# Editing an antibody Fv against a bacterial PC4 domain protein

The target is a bacterial transcriptional coactivator p15 (PC4) C-terminal domain-containing protein.

Target sequence: MANNKPTETLRDGSLKATIWKNDGEKGPFFSVSLTRIYTDAAGNYHDSDSFSGSELLRIAHLASRAYDRIADLRQAEANRPA

Starting Fv, with heavy chain (HC) and light chain (LC) each numbered sequentially: VH: QVQLVQSGAEVKKPGSSVKVSCKASGGRFRKLPISWVRQAPGQGLEWMGWINPLIGLTNYAQKFQGRVIITADESSNTAYMELNSLKSEDTAVYYCAKIVFEEDSETDRVFVIGFDIWGQGTMVTVSS VL: DIVLTQTPLSLPVSLGDQASISCRSSQSLVDDDGNIDLHWYLQKPGQSPKLLIYKVSNRFSGVPDRFSGSGSGTDFTLKISRVEAEDLGVYFCSQLDDELGWTFGAGTKLELK

Predicted structure:
Amino acid sequence: MANNKPTETLRDGSLKATIWKNDGEKGPFFSVSLTRIYTDAAGNYHDSDSFSGSELLRIAHLASRAYDRIADLRQAEANRPA
Amino acid sequence: QVQLVQSGAEVKKPGSSVKVSCKASGGRFRKLPISWVRQAPGQGLEWMGWINPLIGLTNYAQKFQGRVIITADESSNTAYMELNSLKSEDTAVYYCAKIVFEEDSETDRVFVIGFDIWGQGTMVTVSS
Amino acid sequence: DIVLTQTPLSLPVSLGDQASISCRSSQSLVDDDGNIDLHWYLQKPGQSPKLLIYKVSNRFSGVPDRFSGSGSGTDFTLKISRVEAEDLGVYFCSQLDDELGWTFGAGTKLELK
């Protein structure tokens, strides 16, 4: 299926971890984008890679959740019929 | 169940450094964000900094910036706190503690609620 | 800088008394979402601190219902409806700030008269 679509998104309010399945030279692998959604003065949504102190704790926790989720996704890939 | 076991008491001279260890068991170390908190004899608690072992991200209290280094070694499930340029007022019990989060499944919000599991403490005495 | 001021510093009680401990913040602890990161710990003699109450009024797992927390803005209270011997020790309030991290009150020693 389309490998450039996100496989899954994990959230903590405005913070998100987006999991991607990628086709690599050595087979498929997973990657994660960590971002914060904010709204500008005009009401438009944007992604930022800047985090405050308490957001650092939360984004670090979100990264840990993504790590575990990727482990499950890798197990599911390993169990696919050939 | 997660447990935190710290290294033993130390006696240090002013100007030297100390490195206290905090070994975790009963959980996945990379998922254990660890904070360091100290308590001078007969005094209150003072937060020093934290580390997320998965990504190595640290944050230090302003008072300790430049003197404290917090690290993690995943191969040994151990976090470390090193305090440099020791002074007599650094005499304290040093605790490692696990940061606990509350996840609200209905809103997908996550809240930091404090420290649920503490090590037994390591007495560091700085005297000439 | 956020300063947490606890009163009293020492609270002598008899077993069975109600106890009330105050924690006052130098500035409001209410965040943009209306949450308050004000917590309470008990440190018994010779032991590490233990979390009792988180986010003003929520009892942590295993904490008896004789403990209750309340407050708003800058003024917070921990109450023990009937003091038992196992409740003796030093109580700390703490808060978490985005920039400053955790800070703690100086503690209130709950002790027998």

All structures and outcomes here are computed predictions, and none has been measured in a laboratory.

## Step 1

Q: What does changing HC leucine 54 to threonine, in CDR-H2, do?

A: The prediction is about level, so the starting design remains the template, the best design so far and the base for new edits. Neither version has a reliable placement on the target, so contacts cannot be compared.

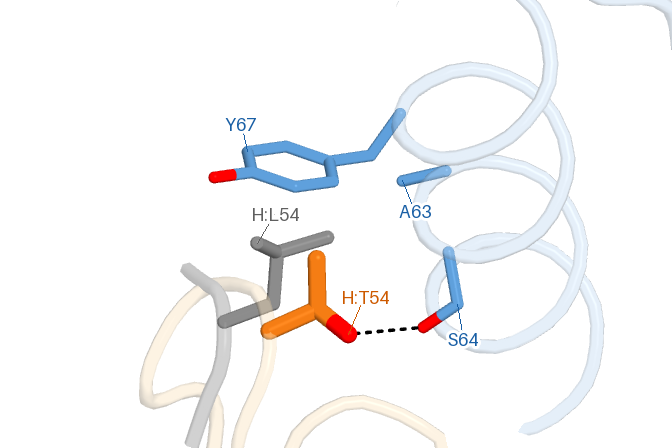
HC leucine 54 to threonine, with the old side chain gray, the new one orange, and target Ala63, Ser64 and Tyr67 blue. Here and below, any dashes link polar atoms that lie close in one sampled model; the text goes by what most predictions agree on, which may be fewer bonds.

## Step 2

Q: How do HC arginine 30 to lysine, isoleucine 55 to serine and arginine 109 to histidine fare together?

A: The calculation disfavors them, and the template stays. The edits span all three HC binding loops, and with the docking still uncertain, no contact explains the loss.

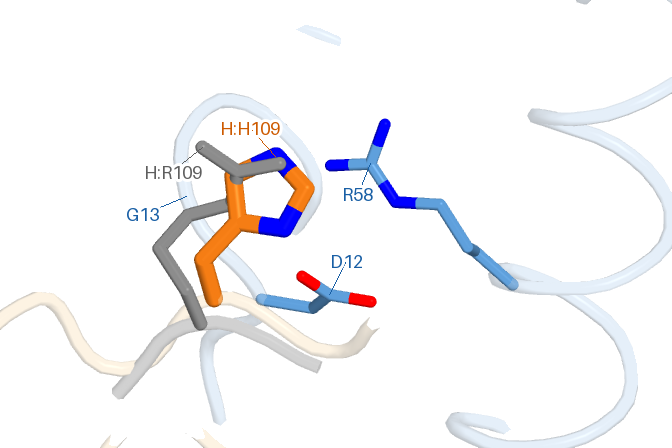
HC arginine 109 to histidine, near target Asp12, Gly13 and Arg58.

## Step 3

Q: What about HC leucine 54 to asparagine, leucine 57 to glutamate and valine 110 to isoleucine?

A: This variant comes out behind in the prediction and is dropped. CDR-H2 becomes more polar and CDR-H3 slightly bulkier, but there is no trustworthy complex to show which matters.

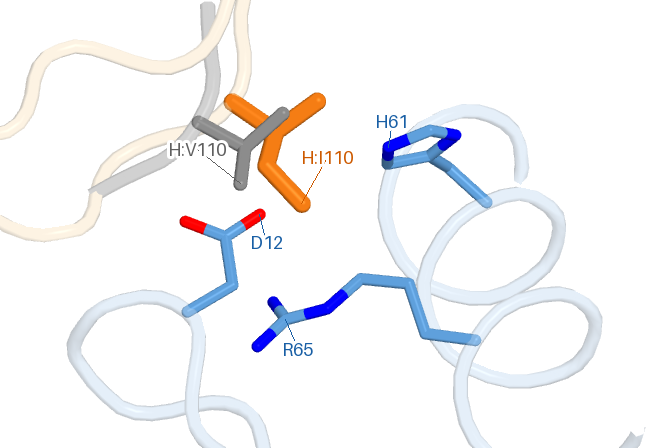
HC valine 110 to isoleucine, near target Asp12, His61 and Arg65.

## Step 4

Q: What follows from HC phenylalanine 101 to serine, in CDR-H3?

A: Predicted affinity falls, so phenylalanine stays. Losing the ring may remove useful nonpolar surface, though neither version docks clearly enough to tell.

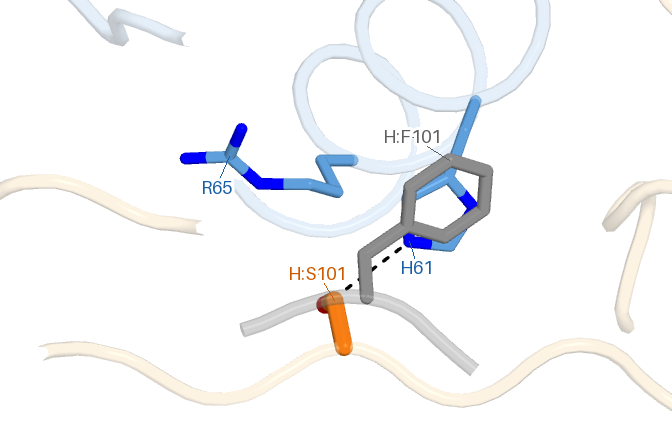
HC phenylalanine 101 to serine, near target His61 and Arg65, with the old binder overlaid on the new pose.

## Step 5

Q: How does the model respond to HC lysine 31 to threonine, in CDR-H1?

A: The edit is favored by the calculation and enters the template. The Fv now takes a well-defined position, with HC Thr31 against Ser64, Tyr67 and Asp68 on a target helix and hydrogen bonded to that aspartate. A short polar side chain probably fits this surface better than a long, flexible lysine.

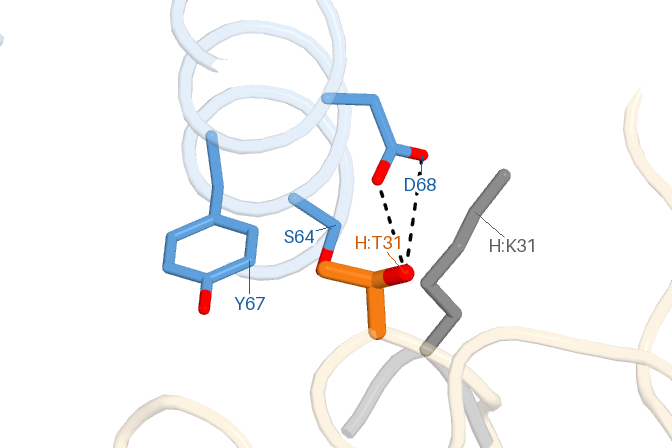
HC lysine 31 to threonine, beside target Ser64, Tyr67 and Asp68.

## Step 6

Q: What happens with HC leucine 54 to phenylalanine?

A: Predicted affinity falls sharply, and the edit is discarded. In the template, HC Leu54 rests against target Ala63 and Tyr67, whereas the variant has no dependable placement. Both side chains are hydrophobic, which suggests that the ring's size or shape is the problem.

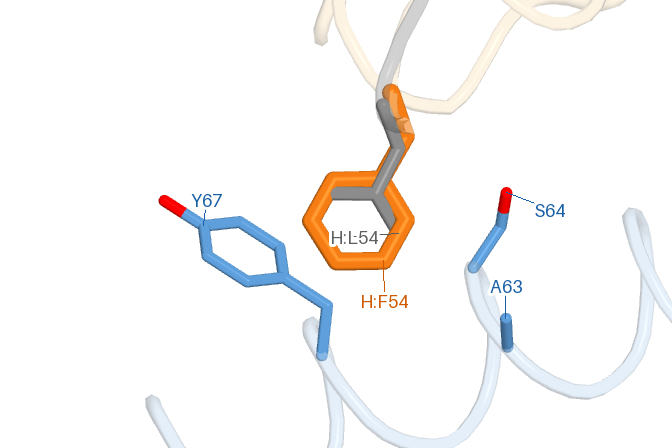
HC leucine 54 to phenylalanine, near target Ala63, Ser64 and Tyr67.

## Step 7

Q: Where does HC asparagine 52 to serine, in CDR-H2, leave the design?

A: It roughly ties in the prediction, so asparagine stays. HC Asn52 touches target Ala60 and hydrogen bonds to its backbone and to target Ser64, while serine only grazes Ala60. Hydrogen bonds from HC Thr31 to target Asp68 and from HC Asp108 to target Asp12 also disappear. The contacts do not explain the tie, but it suggests that some modelled hydrogen bonds contribute little.

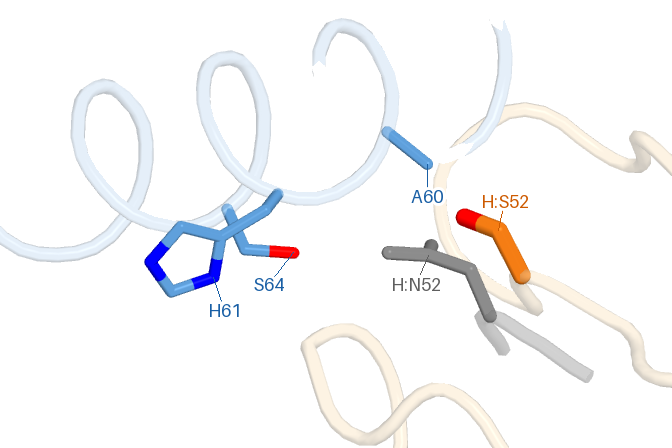
HC asparagine 52 to serine, beside target Ala60, His61 and Ser64.

## Step 8

Q: What is the joint effect of HC arginine 28 to leucine, phenylalanine 101 to glutamate and valine 112 to glycine?

A: By the model, this variant is far less likely to bind, and the template stands. Beforehand, HC Arg28 lies against target Tyr67 and forms a salt bridge with target Asp68. HC Phe101 covers target Leu57 and His61, and HC Val112 meets the same leucine. Afterward the docking is uncertain. Lost charge pairing and lost hydrophobic cover are both plausible causes.

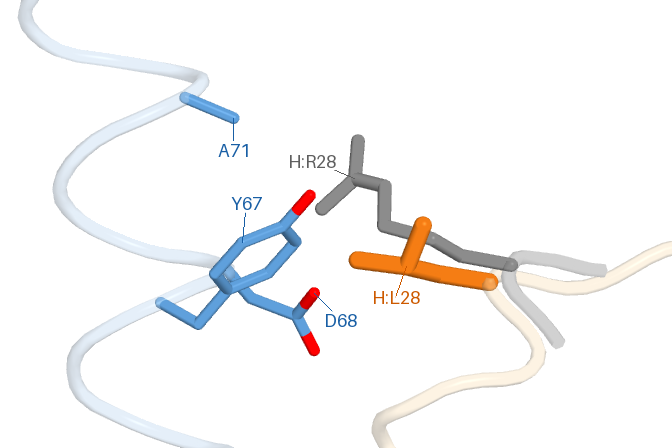
HC arginine 28 to leucine, near target Tyr67, Asp68 and Ala71, with the variant overlaid on the template's pose.

## Step 9

Q: What comes of HC tryptophan 50 to valine, phenylalanine 101 to serine and arginine 109 to lysine?

A: The set is strongly disfavored by the calculation and is left behind. In the template, HC Trp50 and Phe101 both press on target Leu57. HC Arg109 pairs with target Asp12 and touches target Gly13, though it lies near the like charge of target Arg58. The variant has no settled position, perhaps because the rings around the target's leucine are gone, but no edit can be blamed alone.

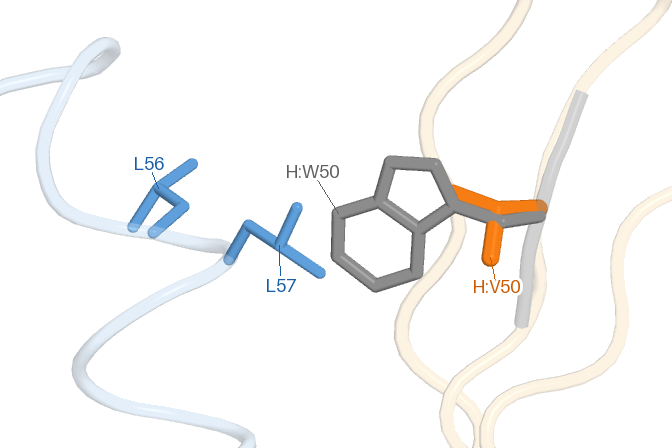
HC tryptophan 50 to valine, near target Leu56 and Leu57, with the variant overlaid on the template's pose.

## Step 10

Q: How does HC isoleucine 55 to leucine, in CDR-H2, fare?

A: Predicted affinity rises, and leucine joins the template. Isoleucine touches target Ala60, while leucine reaches target Ala63 as well. HC Trp50 gains contact with target Leu56 and Ala60, although LC Glu99 leaves target Ser54. Branching farther from the backbone may let leucine lie more snugly over the small alanines.

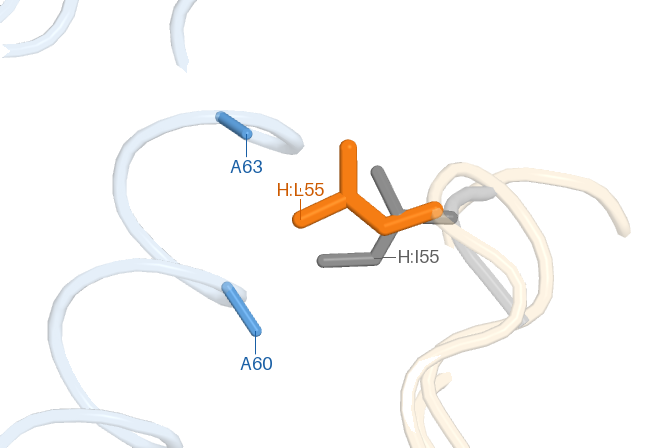
HC isoleucine 55 to leucine, beside target Ala60 and Ala63.

## Step 11

Q: What does HC asparagine 52 to histidine do?

A: Predicted affinity hardly moves, and the template is unchanged. Histidine keeps the contact with target Ala60 and the hydrogen bond to target Ser64, but loses the bond to the alanine's backbone. Nearby packing shows both gains and losses, which may cancel.

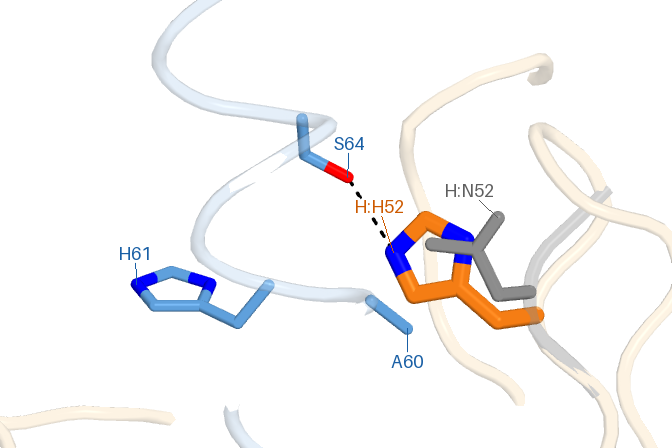
HC asparagine 52 to histidine, beside target Ala60, His61 and Ser64.

## Step 12

Q: What about HC proline 33 to isoleucine, in CDR-H1?

A: The variant comes out ahead in the prediction and becomes the template. Proline makes no consistent contact, whereas isoleucine sits against target Leu57, Ala60 and His61. The HC Thr31 backbone gains a hydrogen bond to target Ser64, and HC Ile99 reaches target Leu57. Target Ala60 loses its backbone bond to HC Asn52 and its contact with HC Leu55. Filling unused space with a hydrophobic side chain apparently outweighs those losses.

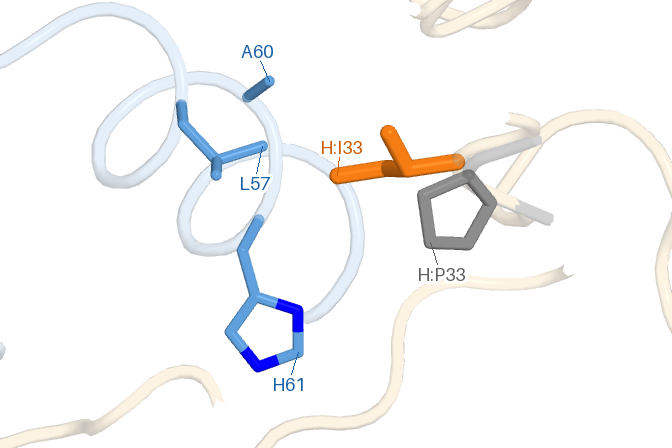
HC proline 33 to isoleucine, beside target Leu57, Ala60 and His61.

## Step 13

Q: How do HC leucine 57 to alanine, phenylalanine 101 to tryptophan and glutamate 103 to arginine act together?

A: They come out far behind in the prediction, and none is kept. In the template, HC Leu57 touches target Leu56, HC Phe101 covers target Leu57 and His61, and HC Glu103 forms a salt bridge with target Arg65. The variant cannot be placed reliably. Repulsion between arginines, crowding by tryptophan or lost leucine packing could each contribute.

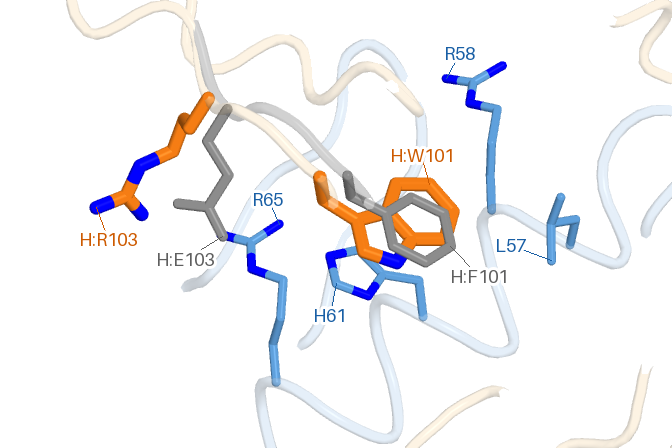
HC phenylalanine 101 to tryptophan and glutamate 103 to arginine, near target Leu57, Arg58, His61 and Arg65.

## Step 14

Q: What results from HC glutamate 103 to aspartate, HC valine 110 to serine and LC leucine 96 to phenylalanine?

A: The design is more likely to bind, by the model, and all three edits enter the template. HC Asp103 keeps the salt bridge to target Arg65 and adds packing and a hydrogen bond with target His61. HC Ser110 retains valine's contacts with target Asp12 and adds hydrogen bonds to target Arg58 and Arg65. In CDR-L3, LC Phe96 reaches target Leu57, where its predecessor makes no lasting contact.

Elsewhere, LC Asp98 pairs with target Arg58 and HC Leu55 meets target Ile59, while HC Ile99 and Val112 leave target Leu57. Short polar groups seem to suit the charged patch, and a ring the leucine, but the credit cannot be divided.

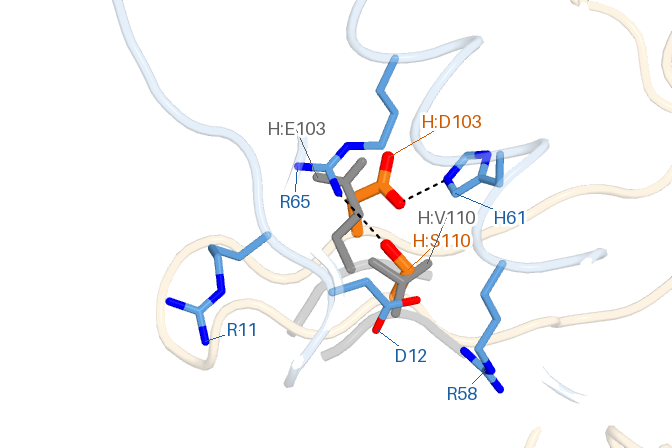
HC valine 110 to serine and glutamate 103 to aspartate, near target Arg11, Asp12, Arg58, His61 and Arg65.

## Step 15

Q: What happens with HC leucine 57 to valine, in CDR-H2?

A: The calculation has no clear preference, so leucine stays. It only brushes target Leu56 in this template, and valine makes fuller contact. That extra packing apparently adds little.

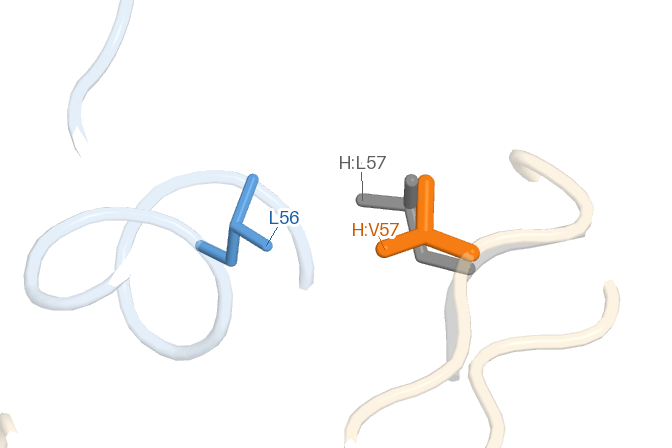
HC leucine 57 to valine, beside target Leu56.

## What the predictions favor

The best design is the template from step 14, far ahead of the start in the prediction. It carries HC Thr31, Ile33, Leu55, Asp103 and Ser110, plus LC Phe96.

Final sequence: VH: QVQLVQSGAEVKKPGSSVKVSCKASGGRFRTLIISWVRQAPGQGLEWMGWINPLLGLTNYAQKFQGRVIITADESSNTAYMELNSLKSEDTAVYYCAKIVFEDDSETDRSFVIGFDIWGQGTMVTVSS VL: DIVLTQTPLSLPVSLGDQASISCRSSQSLVDDDGNIDLHWYLQKPGQSPKLLIYKVSNRFSGVPDRFSGSGSGTDFTLKISRVEAEDLGVYFCSQFDDELGWTFGAGTKLELK

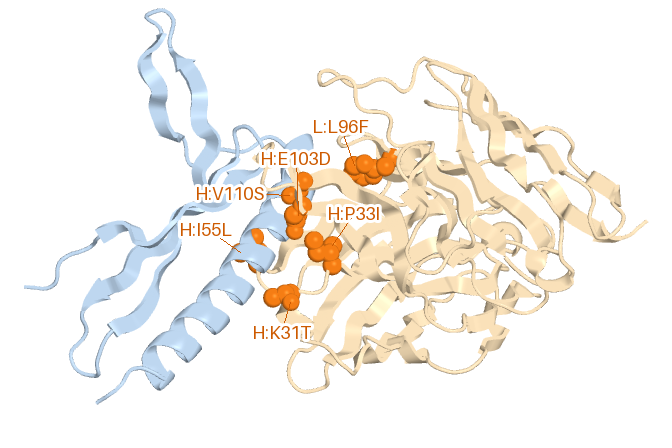
The final complex, with the target pale blue, the binder pale orange and side chains that differ from the start as orange spheres.

The predictions favor hydrophobic cover along the target helix. HC Ile33, Trp50 and Phe101 and LC Phe96 surround target Leu57, while HC Leu54 and Leu55 lie over target Ala63. A compact polar residue, HC Thr31, suits target Ser64 and Tyr67. Single edits support HC Thr31, Ile33 and Leu55 most directly.

Around this core, the favored design matches charges: HC Arg28 with target Asp68, HC Asp103 with target Arg65, and LC Asp98 with target Arg58. The small HC Ser110 adds hydrogen bonds. None of these residues is tested alone.

HC 52 tolerates serine or histidine, and HC 57 tolerates valine, without predicted gain. The calculations argue against phenylalanine at HC 54 and serine at HC 101. From grouped edits, and so less certainly, they also argue against other replacements of HC Phe101, shrinking HC Trp50, removing the charge at HC 28 or reversing it at HC 103.